# Mutating an antibody Fv against a DUF7574 protein

The target is a DUF7574 domain-containing protein from unclassified Caudoviricetes.

Target sequence: MALVTKFNYETMTNEAVPGTEDFIAVHDFYGGGYDWSSFHAYYSPSARRFFWYTDSGCSCYGPMESVDSIGDFEVGSREDLIRAWNAWAVVTRDYDVTLDEKISGALEIRRFKEAA

Starting Fv, numbered sequentially along each chain: VH: DVQLQESGPSLVKPSQTLSLTCSVTGDSITRGFWSWIRKFPGNRLEYMGFVLTKGKAVYNPSLKSRISITRDTSKNQYYLDLNSVTTEDTATYYCANHNGEYWGQGTLVTVSA VL: DIVLTQSPATLSVTPGNSVSLSCRASQSVDDDLHWYQQKSHESPRLLIKYANQLQSGIPSRFSGSGSGTDFTLSINSVETEDFGMYFCQQPNKRNITFGGGTKLEIK

Co-folded model of the target and the binder:
């Protein structure tokens, strides 16, 4: 089952976003309440690169509903992803991301085992 | 035209799992966020958690070790499971949509030996 | 968690008079504060979103004000149908929380 999907209102089905079919979840974070901020990170075994997407919104729609293609993601190494997570967590307001959550997220990214 | 209806047992014994169903008509549970809220005797409201548009749940940290919110999109239903209940979990349980515009009627669940 | 403190706990009023209900947050919630009414044996009813946005179908005698930490729900010329519980809610900061409620009752 694809991890990155877009809902098609004409068919009433979730469809895989092109290029993301092999994504493996690395880190998936939700902060806030009905208004929210989120950080989504994946690894592509075929590309041997990390991909991530940040989002924000209200409860009238969910995280990543605007993602149409793999080109909407940031891409880089594990260290690039850790830097992006740390920077995003700092900029995101205190009550959306705690210090403990920032540290835990960075550790989760470091501990991710890449498939060969 | 959106309607929510809670269903499940009205009596649960201590240490058991409390399981409730919210049936939704008039909108898809894949749109917006869908929540569980409870009201204790004495009129205290507690937000328990909600399910996001793609099925991940967000929980009140005070309940995180005991709570599970899941869904079945083919039935347009979402569920509450609360493990290891005590008499302190006696409350009226509501399902509601994300912005609080639509609520179920509420179901009283009593936890008693 | 952000604690919402509502006062008074009980407010007795003669129909036709006006009242104000207070909600104070333990830290700023900007304008992210909602008000609900709950009558006996009913589910909560959303009255006001974002401090001052009156919801469709709610009588114009209801209004809200405030920002940051101090918020007020006002009811001009209370009617008999207005008696019941009133709750404030902050829906967006950390965990969603509710105030302890104010009971509006006939004097």
């Amino acid at each position: 089952m694809a991890l990155v999907t877009k809902f098609n209102y004409e068919t009433m089905t979730n469809e895989a976003v092109p290029g993301t079919e092999d994504f493996i979840a690395v880190h998936d974070f939700y902060g806030g309440g009905y208004d929210w901020s989120s950080f989504h990170a994946y690894y592509s075994p075929s590309a041997r690169r990390f991909f991530w997407y940040t989002d924000s919104g209200c409860s009238c729609y969910g995280p990543m509903e605007s993602v149409d293609s793999i080109g909407d993601f940031e891409v880089g190494s594990r260290e690039d992803l850790i830097r992006a997570w740390n920077a995003w967590a700092v900029v995101t307001r205190d009550y959306d991301v705690t210090l403990d959550e920032k540290i835990s997220g960075a550790l989760e990214i470091r501990r991710f085992k890449e498939a060969a | 035209d959106v309607q929510l209806q809670e269903s499940g047992p009205s009596l649960v014994k201590p240490s058991q799992t409390l399981s409730l169903t919210c049936s939704v008509t008039g909108d898809s549970i894949t749109r917006g966020f869908w929540s569980w809220i409870r009201k204790f005797p004495g009129n205290r409201l507690e937000y328990m958690g909600f399910v996001l548009t793609k099925g991940k749940a967000v929980y009140n940290p005070s309940l995180k070790s005991r709570i599970s919110i899941t869904r079945d999109t083919s039935k347009n239903q979402y569920y509450l499971d609360l493990n290891s209940v005590t008499t302190e979990d006696t409350a009226t349980y509501y399902c509601a949509n994300h912005n609080g515009e639509y609520w179920g009627q509420g179901t009283l669940v009593t936890v008693s030996a | 968690d952000i604690v919402l403190t509502q006062s008074p706990a009980t407010l007795s009023v003669t129909p036709g008079n006006s009242v104000s209900l207070s909600c104070r947050a333990s830290q700023s919630v900007d304008d992210d504060l909602h008000w609900y009414q709950q009558k006996s044996h009913e589910s909560p009813r959303l009255l006001i979103k974002y401090a001052n946005q009156l919801q469709s179908g709610i009588p114009s005698r209801f209004s809200g004000s405030g920002s940051g930490t101090d918020f007020t729900l006002s009811i001009n010329s209370v009617e008999t149908e207005d008696f019941g519980m009133y709750f404030c809610q902050q829906p967006n900061k950390r965990n969603i929380t509710f105030g302890g409620g104010t009971k509006l009752e006939i004097k």

Every structure and binding effect described here is a computational prediction, not a measurement.

## Mutant 1: VH Phe50→Gly

VH Phe50, in CDR-H2, rests against target Tyr30 and Gly33. How does glycine here change affinity?

Prediction: It probably lowers it.

The mutant has no reliable modelled pose. Removing the ring plausibly takes away a surface that supports target Tyr30. The starting design remains the template, the best design so far.

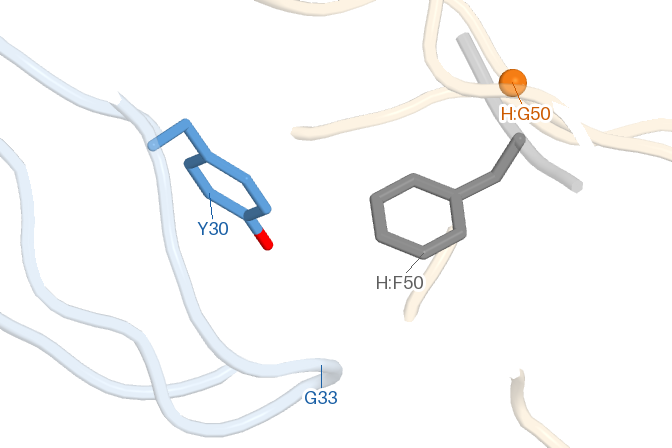
VH Phe50→Gly with target Tyr30 and Gly33, showing the old side chain in gray, the new residue in orange and the target in blue. Here and below, any dashes link polar atoms that lie close in one sampled model; a bond that most other predictions lack is treated as absent in the text.

## Mutant 2: VL Ile96→Asp

VL Ile96, in CDR-L3, touches target Gly33 and Tyr34. Imagine the template with aspartate there instead. How would its affinity compare?

Prediction: Higher, making this the new template.

The aspartate finds no lasting partner, but the pose shifts. VH Thr30 reaches target Phe7, while VL Ile2 and Val29 meet target Tyr95. VH Lys56 loses a hydrogen bond to target Asp28, VH Val58 leaves target Tyr30, and VL Asp32 escapes the like charge of target Asp35. The benefit probably comes from this rearrangement.

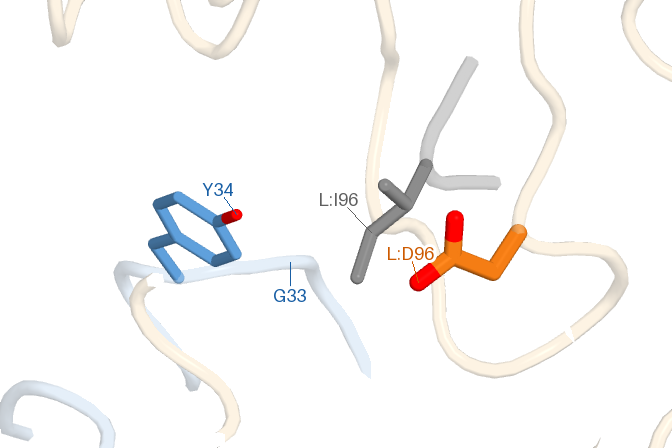
VL Ile96→Asp with target Gly33 and Tyr34.

## Mutant 3: VL Lys93→Ala

In the shifted pose, VL Lys93 of CDR-L3 lies against target Tyr30, hydrogen-bonds to its backbone, and shares a backbone hydrogen bond with target Gly32. Claim: alanine makes a better binder. Agree or disagree?

Prediction: Agree, and the mutation is carried forward.

Alanine keeps the packing and the bond to target Gly32, losing only the bond to Tyr30. A small side chain may suffice here, sparing the cost of confining a long, charged one.

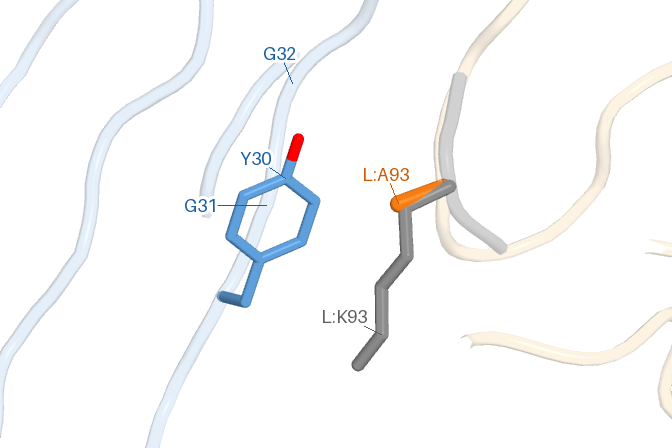
VL Lys93→Ala with target Tyr30, Gly31 and Gly32.

## Mutant 4: VH Arg31→Ser

VH Arg31, in CDR-H1, only grazes target Cys60. Does the Fv bind better with serine?

Prediction: No, about the same.

Serine grazes the same cysteine, suggesting that arginine's length and charge add little. The template is unchanged.

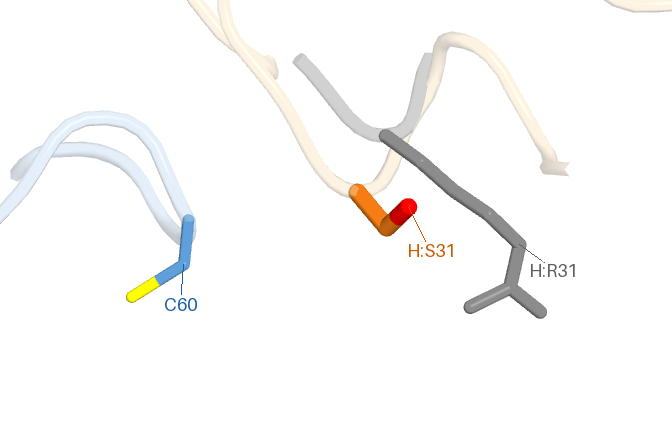
VH Arg31→Ser with target Cys60.

## Mutant 5: VL Asp31→Thr

VL Asp31, in CDR-L1, makes marginal contact with target Arg93. How does threonine alter recognition of the target?

Prediction: Recognition improves, and this mutant becomes the template.

Threonine has no persistent contact with the target. Removing a negative charge near an arginine is not an obvious gain, and the contacts do not explain it.

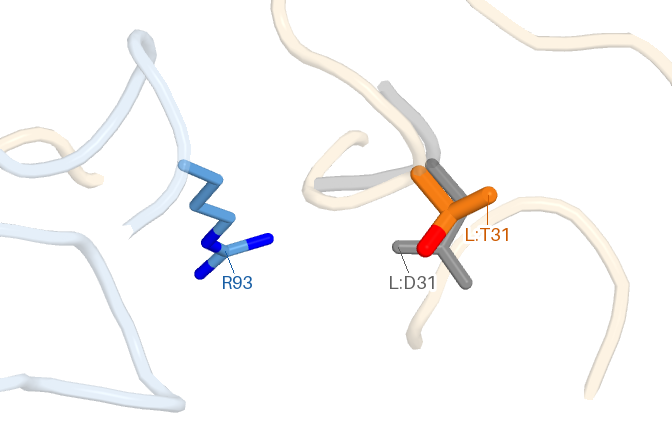
VL Asp31→Thr with target Arg93.

## Mutant 6: VH Gly32→Thr

VH Gly32, in CDR-H1, sits just within reach of target Ser59. What does threonine do to affinity?

Prediction: It probably lowers it sharply.

Threonine presses against target Cys60, and VH Phe33 picks up target Pro63. However, the backbone hydrogen bond between VH Phe33 and target Ser59 disappears, as does the bond from VH Thr53 to target Glu65. A branched side chain probably pushes the loop out of alignment. Glycine stays.

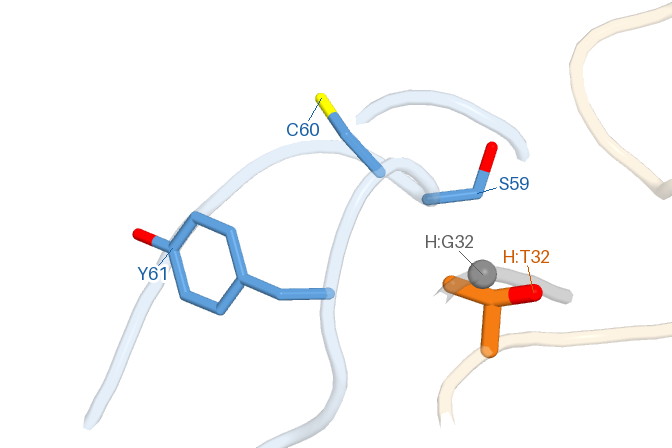
VH Gly32→Thr with target Ser59, Cys60 and Tyr61.

## Mutant 7: VH Arg31→Ser

In the current template, VH Arg31 brushes target Tyr9 as well as Cys60. Suppose serine replaces it in this background. How would affinity compare?

Prediction: Roughly unchanged, so the template stands.

Serine keeps only the faint contact with target Cys60. The one with Tyr9 appears dispensable.

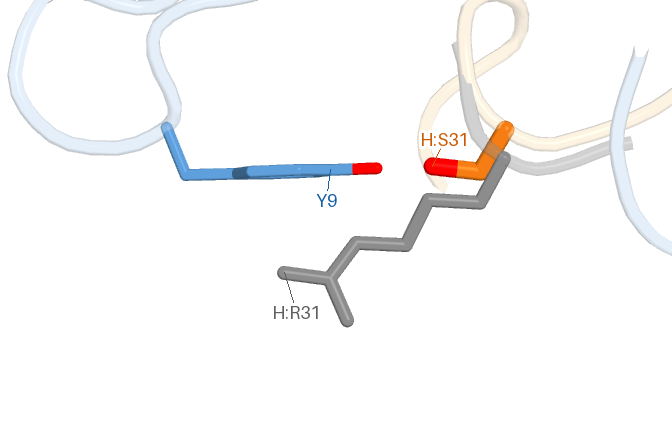
VH Arg31→Ser with target Tyr9.

## Mutant 8: VL Asp30→Tyr

VL Asp30, in CDR-L1, lightly touches target Arg93. Claim: the tyrosine mutant binds better than the template. Agree or disagree?

Prediction: Disagree; it is about equal.

The ring settles against target Arg93 and Tyr95, and VL Ile2 also gains contact with that tyrosine. The added packing may merely offset a lost charge attraction. The mutation is not kept.

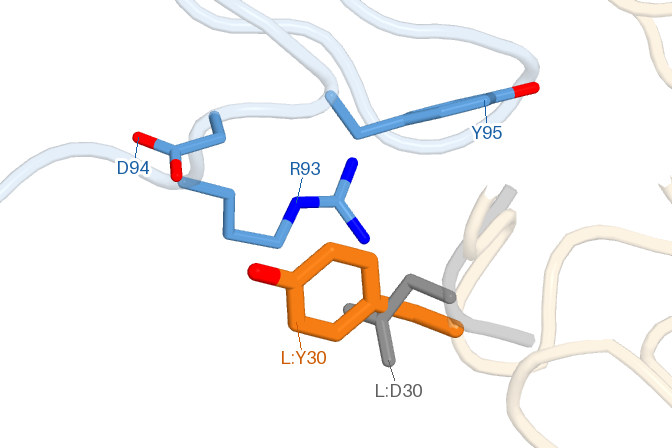
VL Asp30→Tyr with target Arg93, Asp94 and Tyr95.

## Mutant 9: VH Ser28→Lys / VH Arg31→Leu / VL Tyr50→Trp / VL Asn92→Ser

In CDR-H1, VH Ser28 has no regular partner and VH Arg31 skims target Tyr9 and Cys60. VL Tyr50, in CDR-L2, lies against target Tyr34 and Asp35, hydrogen-bonding to the latter. VL Asn92, in CDR-L3, holds target Tyr95 through packing and hydrogen bonds. Does the Fv bind better with all four mutations?

Prediction: No, far worse, and none is kept.

No dependable pose emerges. The VL positions have the most contacts to lose, which makes them suspects, but no single mutation can be blamed.

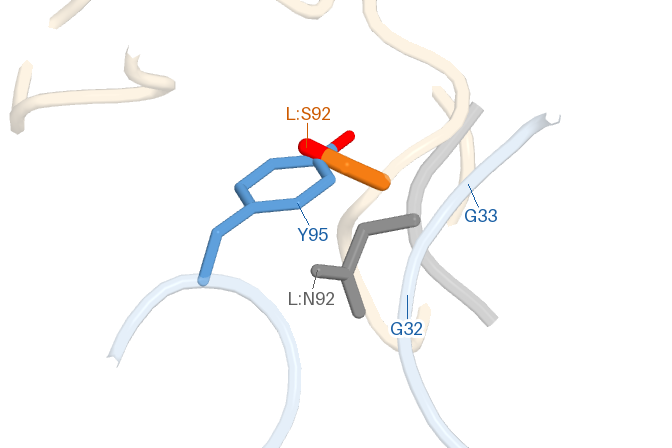
VL Asn92→Ser, overlaid on the template's pose, with target Gly32, Gly33 and Tyr95.

## Mutant 10: VL Pro91→Val

VL Pro91, in CDR-L3, nestles against target Gly33 and Tyr34. How does valine alter recognition?

Prediction: Recognition worsens greatly.

The mutant cannot be placed on the target with confidence. Valine is similar in size but lacks the ring that restrains proline's backbone, so loop shape may be what matters. Proline stays.

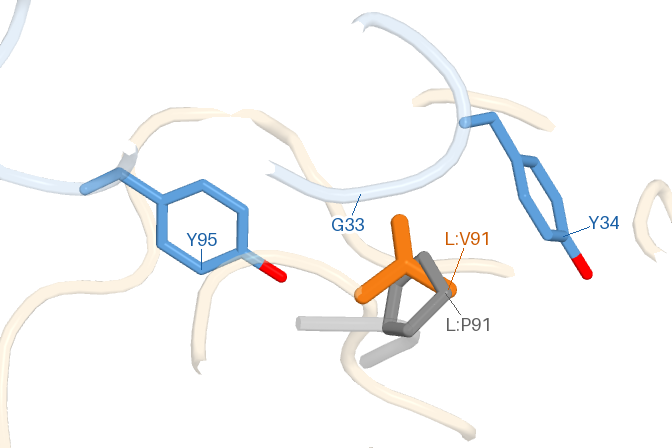
VL Pro91→Val, overlaid on the template's pose, with target Gly33, Tyr34 and Tyr95.

## Mutant 11: VL Arg94→Asp

VL Arg94, in CDR-L3, forms a salt bridge with target Glu101 and hydrogen-bonds to the backbone of target Tyr95 and Asp96. How does aspartate change affinity?

Prediction: It probably lowers it by a wide margin.

The bound pose is uncertain. Aspartate cannot donate arginine's side-chain hydrogen bonds and would likely be repelled by this acidic patch. The template keeps arginine.

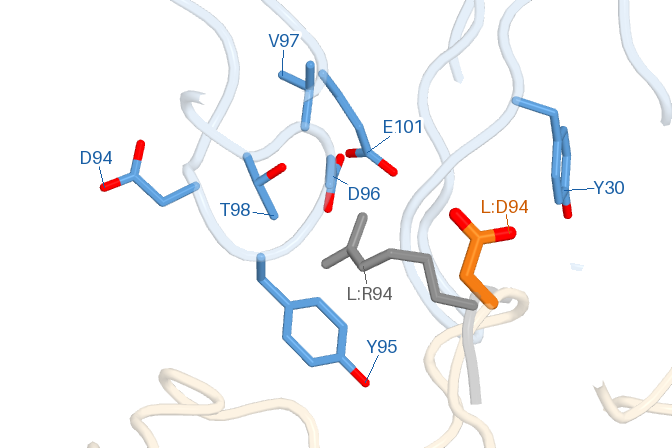
VL Arg94→Asp, overlaid on the template's pose, with target residues including Tyr95, Asp96 and Glu101.

## Mutant 12: VL Tyr50→Asn

VL Tyr50 leans on target Tyr34 and Asp35 and hydrogen-bonds to the aspartate. Imagine changing only this residue, to asparagine. How would affinity compare?

Prediction: Much lower, so tyrosine stays.

Asparagine still bonds to target Asp35, but the packing is gone. Elsewhere, VH Phe33 and Thr53 lose their hydrogen bonds to target Ser59 and Glu65, respectively, while VH Phe33 gains target Pro63 and VL Arg94 gains target Thr98. The ring may help seat the whole Fv.

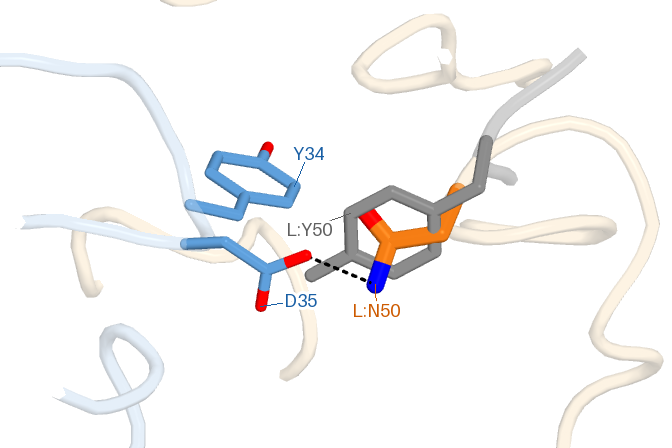
VL Tyr50→Asn with target Tyr34 and Asp35.

## Mutant 13: VH His98→Met

VH His98, in CDR-H3, contacts target Tyr34 and Ser59. Claim: methionine makes a better binder. Agree or disagree?

Prediction: Disagree; it binds worse, and histidine stays.

Methionine keeps both contacts and adds a hydrogen bond from its backbone to target Tyr34, while VH Thr53 gains packing with target Glu65. These contacts do not account for the loss, though a compact polar ring may suit the site better than a flexible chain.

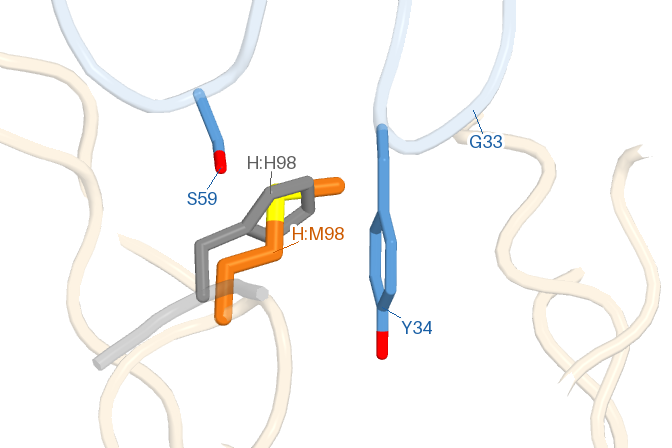
VH His98→Met with target Gly33, Tyr34 and Ser59.

## Mutant 14: VH Phe50→Tyr

VH Phe50 now rests on target Tyr30 alone. Does the Fv bind better with tyrosine?

Prediction: Yes, and this becomes the template.

The new ring touches target Tyr30 only lightly, but VH Val58 regains contact with that residue. VL Tyr50 loses its packing with target Asp35. Alongside the glycine mutant, this suggests that an aromatic ring is useful here, with the hydroxyl perhaps adjusting the fit of CDR-H2.

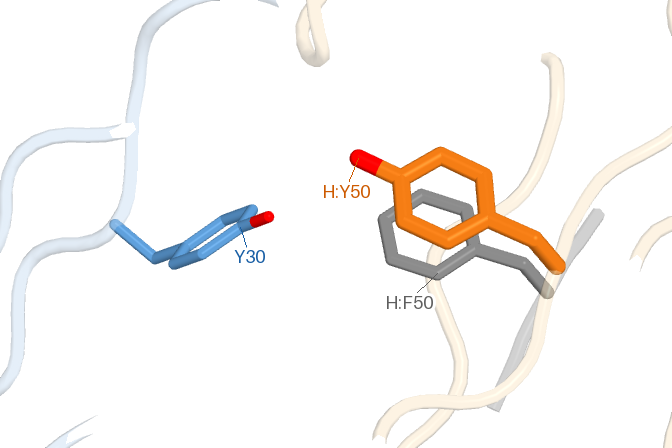
VH Phe50→Tyr with target Tyr30.

## Mutant 15: VL Arg94→Val

VL Arg94 retains its salt bridge to target Glu101 and its bonds to the target backbone, and now also lies along target Thr98 and Glu101. How does valine alter recognition?

Prediction: Recognition worsens severely, and arginine stays.

No trustworthy pose results. Since neutral valine and acidic aspartate both fare badly, losing arginine's reach and polar bonds is a likelier explanation than repulsion alone.

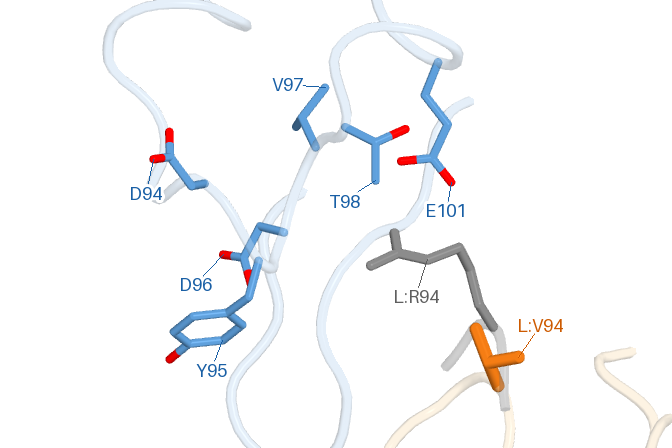
VL Arg94→Val with target residues including Tyr95, Asp96, Thr98 and Glu101.

## Mutant 16: VH Arg31→Ser / VH Lys54→Leu / VH Glu101→Asp / VL Asp96→Ile

VH Arg31 grazes target Tyr9 and Cys60, and VH Lys54, in CDR-H2, hydrogen-bonds to the backbone of target Thr5. Neither VH Glu101, in CDR-H3, nor VL Asp96 consistently touches the target. How do these mutations together change affinity?

Prediction: They probably raise it, and all are kept.

VH Ser31 brushes target Ser59 and Cys60, and the backbone of VH Leu54 bonds to target Asn14. VH Asp101 and VL Ile96 have no lasting partners. VH Tyr50 gains a hydrogen bond to target Tyr30 and VH Thr73 meets target Phe7, while VL Asp30 loses a salt bridge to target Arg93.

No single mutation can take the credit. VL Ile96 restores the starting residue, so the aspartate that helped earlier appears unnecessary in this background.

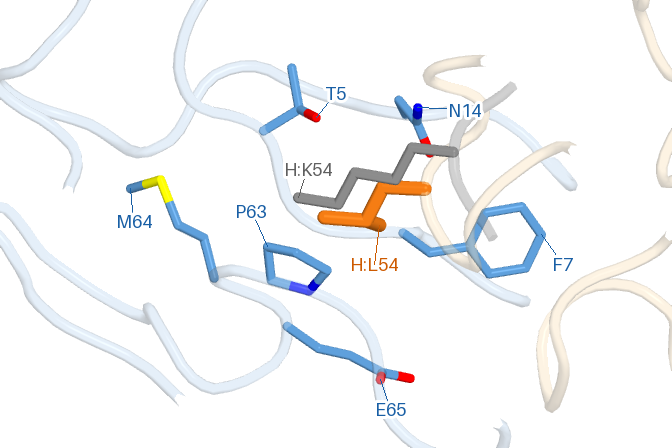
VH Lys54→Leu with target residues including Thr5, Phe7 and Asn14.

## The resulting design

Mutant 16 is the best overall and is predicted to bind far better than the starting Fv. Its net mutations are VH Arg31→Ser / Phe50→Tyr / Lys54→Leu / Glu101→Asp and VL Asp31→Thr / Lys93→Ala.

Final sequence: VH: DVQLQESGPSLVKPSQTLSLTCSVTGDSITSGFWSWIRKFPGNRLEYMGYVLTLGKAVYNPSLKSRISITRDTSKNQYYLDLNSVTTEDTATYYCANHNGDYWGQGTLVTVSA VL: DIVLTQSPATLSVTPGNSVSLSCRASQSVDTDLHWYQQKSHESPRLLIKYANQLQSGIPSRFSGSGSGTDFTLSINSVETEDFGMYFCQQPNARNITFGGGTKLEIK

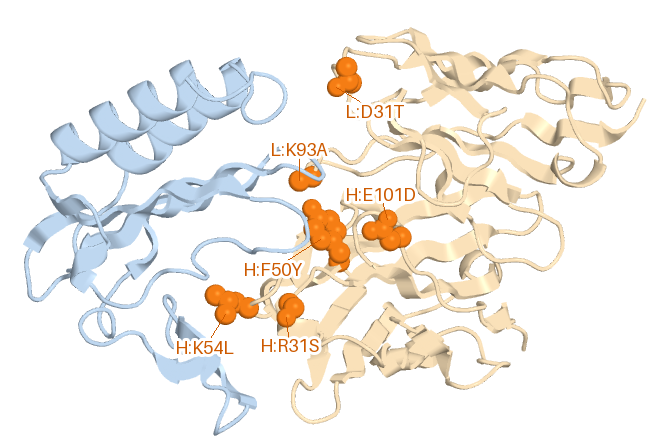
The final complex, with the target in pale blue, the Fv in pale orange and side chains that differ from the start as orange spheres.

## What this target wants from a binder

The predictions favor rings around the target's glycine-rich stretch from Tyr30 to Asp35: VH Tyr50 at target Tyr30, VH His98 and VL Pro91 at target Tyr34, and VL Tyr50 at target Asp35. Beside target Gly32, small VL Ala93 is preferred to lysine.

They also favor specific polar anchors. Long, positive VL Arg94 reaches target Glu101 and the nearby backbone, while VL Asn92 holds target Tyr95. VH Gly32 seems to leave room for VH Phe33 and Thr53 to bond with target Ser59 and Glu65. VH position 31 and VL position 30 look more tolerant, and VL position 31 does better with threonine than aspartate.

The predictions argue against adding bulk at VH Gly32, removing those rings, or replacing VL Arg94 with a short or acidic residue. Extra contacts alone do not ensure higher predicted affinity, especially when established hydrogen bonds are lost in exchange.